A binder to this site on VapC, a tRNA(fMet)-specific endonuclease from Bacillota, faces a surface of mixed chemistry. Leucines, an isoleucine and aromatic rings lie among glutamates and lysines on a mostly helical face, so covering the nonpolar groups also means approaching charges that prefer water. All structures and binding outcomes described here were computed, and none was measured.

Target sequence: MVMLDTNMILRYLLNDNEDMALEAEDIIKKGQVYVTIEIIAEVVYVLKGVYSVEREKIKECLLIFLKEVTAVEEEVLKLGIETYARHNLDFPDCILYAYNKIKGYEIKTFDKKLLKLLNQTS

Starting nanobody sequence: QVQLVESGGGMVQPGGSLRLSCAASGFPFIFFDMSWVRRAPGKGPEWVSTIEAFEGTPNYADSVKGRFTISRDNAKNTLYLQMNSLKPEDTALYYCAAEHILTGFEHWGQGTQVTVSS

In silico complex, binder last:
Amino acid sequence: MVMLDTNMILRYLLNDNEDMALEAEDIIKKGQVYVTIEIIAEVVYVLKGVYSVEREKIKECLLIFLKEVTAVEEEVLKLGIETYARHNLDFPDCILYAYNKIKGYEIKTFDKKLLKLLNQTS
Amino acid sequence: QVQLVESGGGMVQPGGSLRLSCAASGFPFIFFDMSWVRRAPGKGPEWVSTIEAFEGTPNYADSVKGRFTISRDNAKNTLYLQMNSLKPEDTALYYCAAEHILTGFEHWGQGTQVTVSS
Repeated sequence: MVMLDTNMILRYLLNDNEDMALEAEDIIKKGQVYVTIEIIAEVVYVLKGVYSVEREKIKECLLIFLKEVTAVEEEVLKLGIETYARHNLDFPDCILYAYNKIKGYEIKTFDKKLLKLLNQTS
Repeated sequence: QVQLVESGGGMVQPGGSLRLSCAASGFPFIFFDMSWVRRAPGKGPEWVSTIEAFEGTPNYADSVKGRFTISRDNAKNTLYLQMNSLKPEDTALYYCAAEHILTGFEHWGQGTQVTVSS
């Protein structure tokens, strides 16, 4: 069983280094690749902050990627990604929202945007 | 290292069918929107069809809608164009094009000739 770090994932998604992207692809195609919410959160941060990728494109790319790998708490992660594309919230807040909706956790926050979203009907 | 190689072109009579293929290598195929673009003699490029990355929605130019079907096989890194009810105006050099969904980088093939004549 294999886990990819943030940099391996970024090279694969961006294809900005041909050799590294193909190496990552080879590892993924062999199967049994796992990712965590924490690593995906770092990927989102870099795609948005460093590469200025639009939120909708980040969602599109990550949802494709998640069809190839096994995500820990996949339902939470997917809803977090979808929330990130639709709302101007940082990704960790989108994950908190997803934990509330998927697992029923009560979320305590001072963020007014997150509070507003938690109080809406989905 | 990056290659898009088209095949399946040829001569066919009006009303006939052809299936074009584009074999891709050297890049993670699933993150690219894939397109067919054609260039008729003496004319500029004309967009024919696009299929979005992974197994996304196909889209067609009005001139080919209902006659052409675009598809992709991500396991084989191959793009296809099924062309039915071919007309003389479909005569062109058909190019395979790839566009990365995050960066917009484009790759182009060399083209395959389709000739529709009596």

In the starting design, the binder's CDR1 laid P28, I30 and F31 against the target, CDR2 supplied F54, and CDR3 added H100, I101 and L102. Each mutant was made from the current lead, initially this design, and compared with it.

I101Q, in CDR3, was predicted to weaken binding greatly and was dropped. The isoleucine had rested against target E60 and C61, whereas the mutant could not be placed reliably. A polar amide was probably a poor substitute for that nonpolar packing.

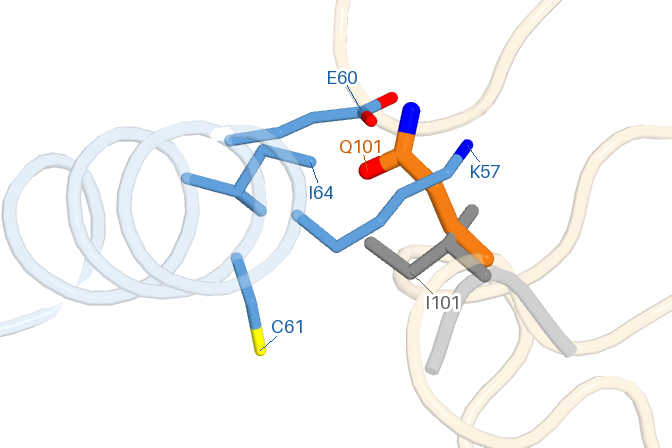
I101Q laid onto the earlier design's pose, with the old side chain gray, the new one orange, and target K57, E60, C61 and I64 blue. Dashes in these pictures mark polar contacts in a single prediction; the description keeps to bonds found in a majority of the models.

The CDR1 edit P28R gave a poorer predicted binder and was not kept. Proline had touched target Y12, N15 and A21. Arginine hydrogen-bonded to Y12 and formed salt bridges with target E25 and E68, but left N15 and A21 and approached the positive target K29. Binder H100 also slipped off target L14. The new pairings apparently did not repay the lost packing and charge repulsion.

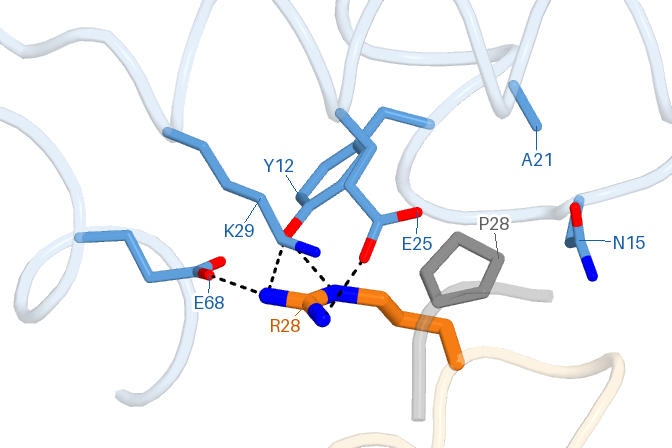
P28R beside target Y12, N15, A21, E25, K29 and E68.

With F29H in CDR1 and A53Y in CDR2, predicted binding was reduced, and the current lead stood. Both original residues had only grazed the target. H29 made no lasting contact, while Y53 hydrogen-bonded to target E60 and leaned on I64. However, binder I30 lost I64 and binder I101 lost E60, so the tyrosine may have displaced existing contacts, though neither edit was tested alone.

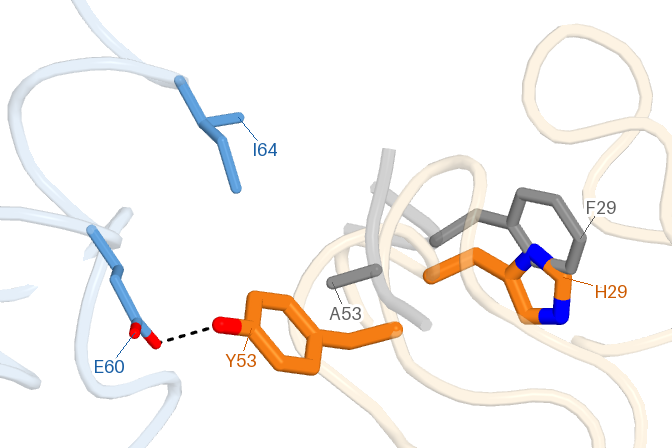
A53Y and F29H with target E60 and I64.

Pairing P28V in CDR1 with H100Q in CDR3 left predicted binding essentially unchanged, and the pair was not adopted. Valine lay against target Y12, A21 and E25, and its backbone hydrogen-bonded to N15. Glutamine preserved histidine's hydrogen bond to the target L13 backbone but not its packing against L14. A gain and a loss may have cancelled.

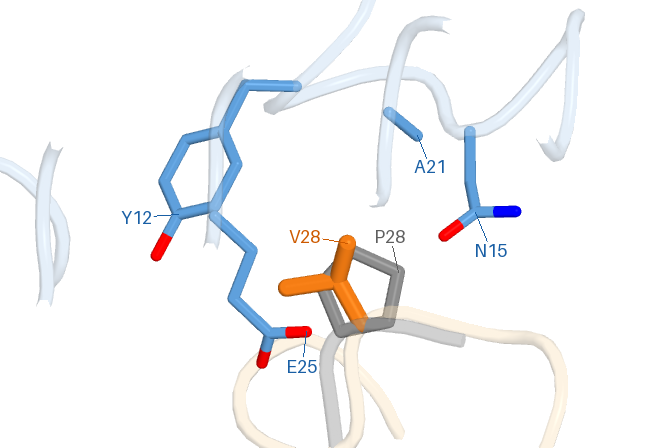
P28V among target Y12, N15, A21 and E25.

The CDR1 edits I30L and F31M were predicted to be very harmful together and were discarded. I30 had contacted target I64 and E68, and F31 had sat among target Y12, L13, C61 and I64. No trustworthy pose emerged for the mutant. Both replacements were nonpolar, which suggested that shape mattered at one or both positions.

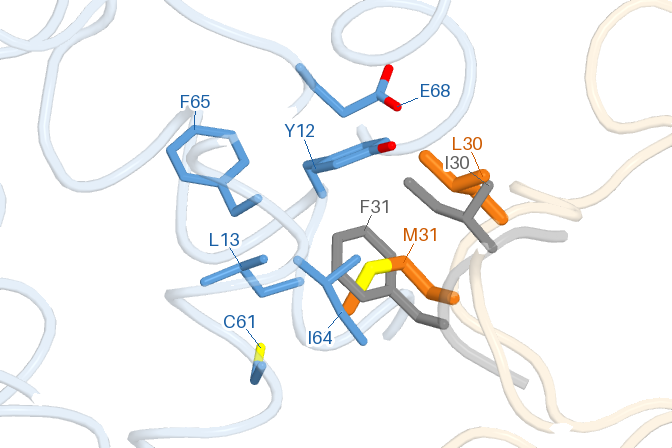
F31M and I30L with target Y12, L13, C61, I64, F65 and E68.

P28V alone was predicted to boost binding greatly, and this mutant became the current lead. Valine kept proline's contacts with target Y12, N15 and A21 and reached E25, although binder I30 lost target I64. The V28 backbone also hydrogen-bonded to N15, plausibly because valine has the amide hydrogen that proline lacks. By comparison, H100Q appeared to have erased this benefit in the earlier pair.

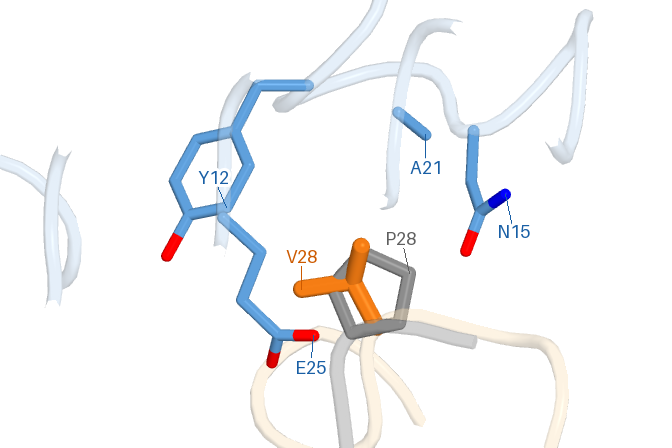
P28V against target Y12, N15, A21 and E25.

Combining V28P in CDR1 with E55G in CDR2 was predicted to diminish binding, so V28 and E55 stayed. Proline gave up the hydrogen bond to target N15 and the contact with E25, while binder I30 regained target I64. Position 55 had no stable partner in either form, making the proline the likelier cause.

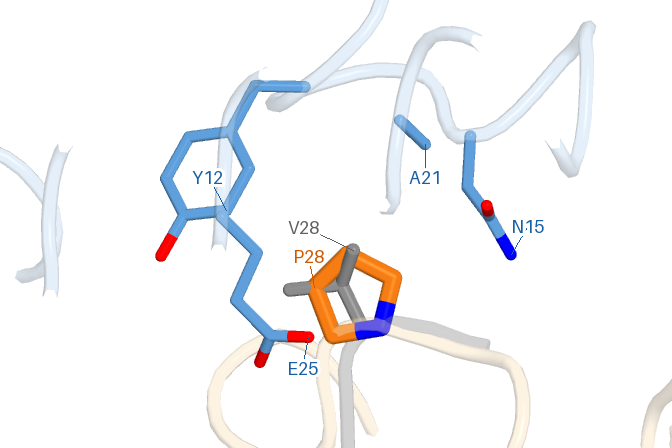
V28P with target Y12, N15, A21 and E25.

F31A, in CDR1, made a far poorer predicted binder and was rejected. The mutant had no dependable pose. A methyl group presumably could not fill the space that the ring had occupied between target Y12, L13, C61 and I64, which pointed to F31 as an anchor.

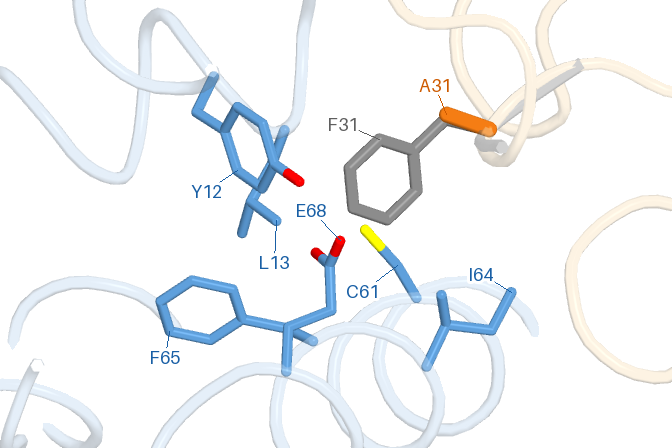
F31A laid onto the earlier design's pose, near target Y12, L13, C61, I64, F65 and E68.

With G26K in CDR1 and F54Y in CDR2, predicted binding was improved, and both entered the current lead. Lysine, like glycine before it, only brushed target E18 and L22. Tyrosine retained the ring's contacts with target I64 and K67 and added packing and a hydrogen bond to E68, while binder I30 returned to I64. The new hydroxyl offered a plausible explanation, but the edits were not separated.

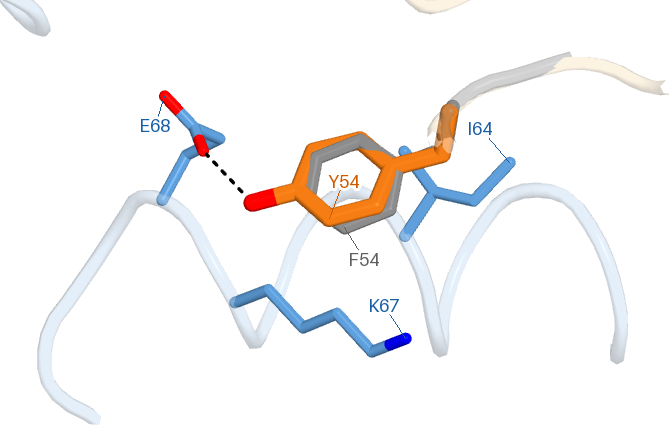
F54Y beside target I64, K67 and E68.

V28T in CDR1 and L102Y in CDR3 were together predicted to weaken binding severely, and neither was retained. Valine had covered the patch around target Y12 and A21, and leucine had nestled among target L13, L14, K57 and C61. The mutant's placement was uncertain. Threonine's hydroxyl may have been costly to bury, or tyrosine too large for the leucine's space.

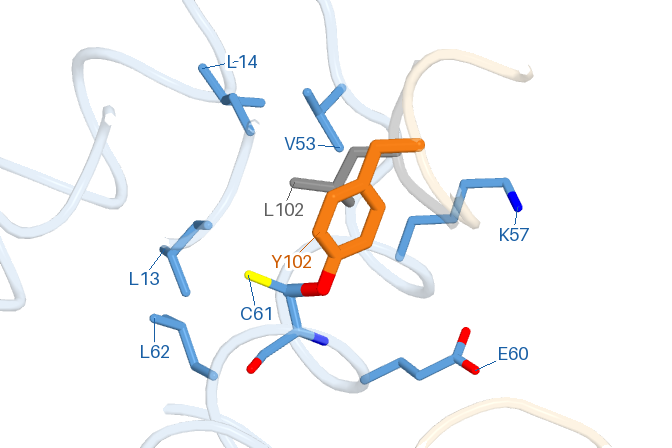
L102Y with target L13, L14, K57, C61 and their neighbours.

The mutant carrying F31Y in CDR1 and T103I in CDR3 was a poorer predicted binder and was set aside. Tyrosine kept phenylalanine's packing and hydrogen-bonded to target E68 and the F65 backbone. Isoleucine settled against target L14, which threonine had scarcely reached. Yet binder Y54 lost its hold on E68, and binder I30 lost target I64. Accommodating the hydroxyl may have disturbed these neighbours, though T103I could not be cleared.

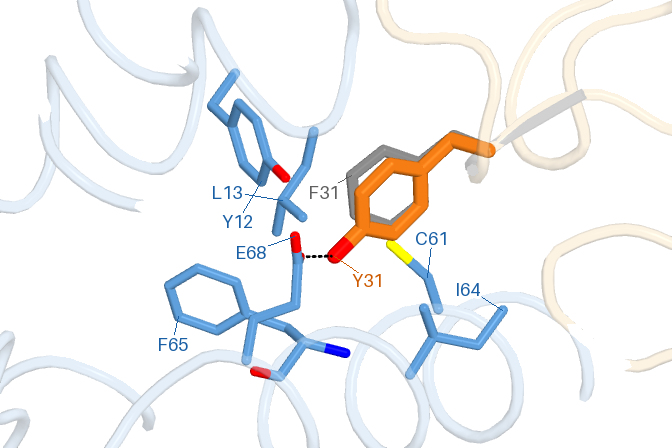
F31Y among target Y12, L13, C61, I64, F65 and E68.

After the CDR3 edits H100Y and I101G, predicted binding was sharply reduced, and the current lead remained. Histidine had hydrogen-bonded to the backbones of target L13 and L14 and pressed against L14, whereas tyrosine kept only the L13 bond. Glycine surrendered isoleucine's packing against target E60 and C61 and may have loosened the loop. A new salt bridge from binder K26 to target E18 evidently did not compensate.

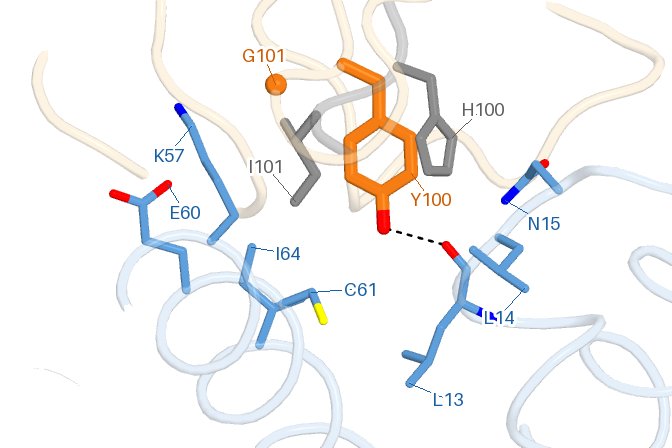
H100Y and I101G near target L13, L14, K57, E60 and C61.

F27Q and F31H, both in CDR1, were predicted to diminish binding greatly and were not carried forward. Position 27 stayed at the fringe of the interface. Histidine still touched target Y12 and L13 and hydrogen-bonded to the Y12 backbone, but no longer reached C61 or I64. Binder V28 and I30 also lost some packing. The smaller, more polar ring probably failed to span the nonpolar patch.

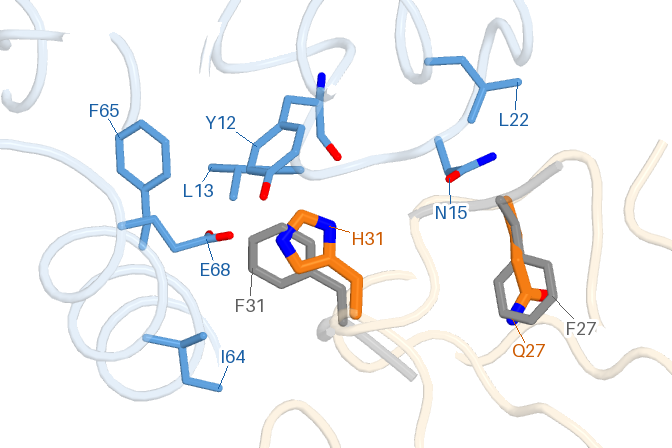
F31H and F27Q with target Y12, L13, N15, L22 and I64.

E52R, in CDR2, was predicted to be harmless but brought no clear gain, so the current lead kept E52. Glutamate had made no persistent contact, while arginine formed a salt bridge with target E60. Such pairs often yield little when water competes for both charges, as may have happened here.

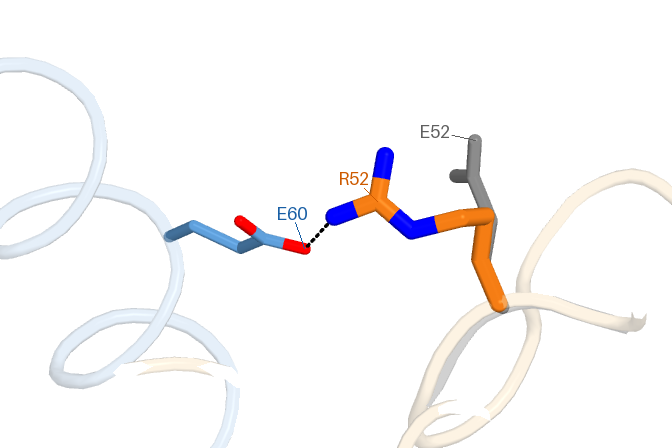
E52R beside target E60.

E52R together with P58T, also in CDR2, was predicted to strengthen binding, and both joined the current lead. Neither position held a steady target contact before or after. Binder Y54 shifted onto target E60 and L63, leaving K67 and its hydrogen bond to E68, and binder D33 no longer sat near the like-charged E60. Since E52R alone had been neutral, replacing the proline seemed to help indirectly, perhaps by letting the loop resettle. Whether that required R52 was not tested.

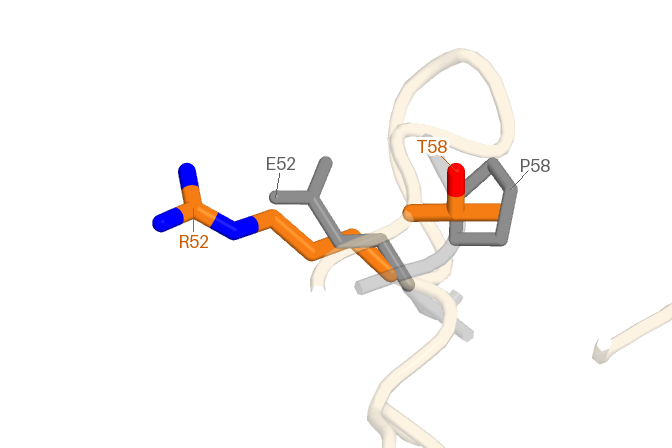
E52R and P58T, with no target residue close enough to be drawn.

F31E in CDR1 with Y54F in CDR2 was predicted to be highly harmful, and both were rejected. F31 had been surrounded by target Y12, L13, C61, I64 and F65, and Y54 had lain along target E60, L63 and I64. No reliable complex was obtained. Earlier leads had tolerated F54, so a carboxylate in the nonpolar patch was the more probable fault.

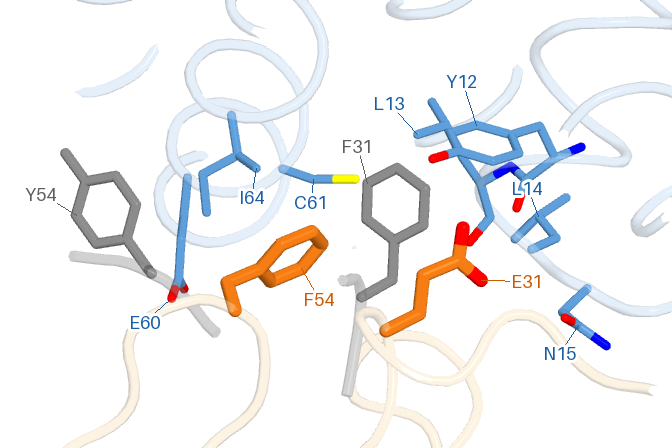
F31E and Y54F with target Y12, L13, E60, C61 and I64.

The best design of the series carried G26K, P28V, E52R, F54Y and P58T. It was a far better predicted binder than the start, and its interface was modelled with confidence.

Final sequence: QVQLVESGGGMVQPGGSLRLSCAASKFVFIFFDMSWVRRAPGKGPEWVSTIRAYEGTTNYADSVKGRFTISRDNAKNTLYLQMNSLKPEDTALYYCAAEHILTGFEHWGQGTQVTVSS

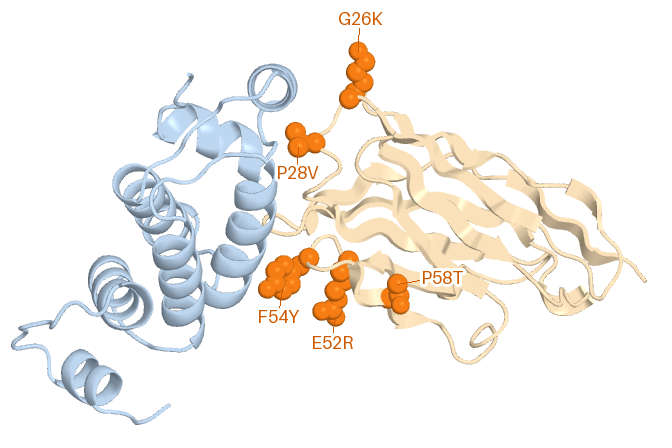
The whole final complex, with the target pale blue, the binder pale orange, and side chains that differ from the start as orange spheres.

Overall, the predictions favored a binder built around phenylalanine at position 31, spanning target Y12, L13, C61, I64 and F65. Every mutant that replaced it fared worse, although only alanine was tested alone. At binder position 28 they favored valine, compact and nonpolar, with a backbone free to bond to target N15. In CDR3 the preferred set was H100, bonding to the target L13 and L14 backbones, with aliphatic I101 and L102 over target C61 and its surroundings. Binder I30 and an aromatic residue at position 54 covered target I64, while K26, R52, Y54 and T58 showed gains only in paired edits.

The predictions argued against proline or arginine at binder position 28, small or polar residues at 31 and 101, and replacing H100. They also gave little reward to added salt bridges or hydrogen bonds when existing packing was lost, and favored designs that kept the nonpolar core closely fitted.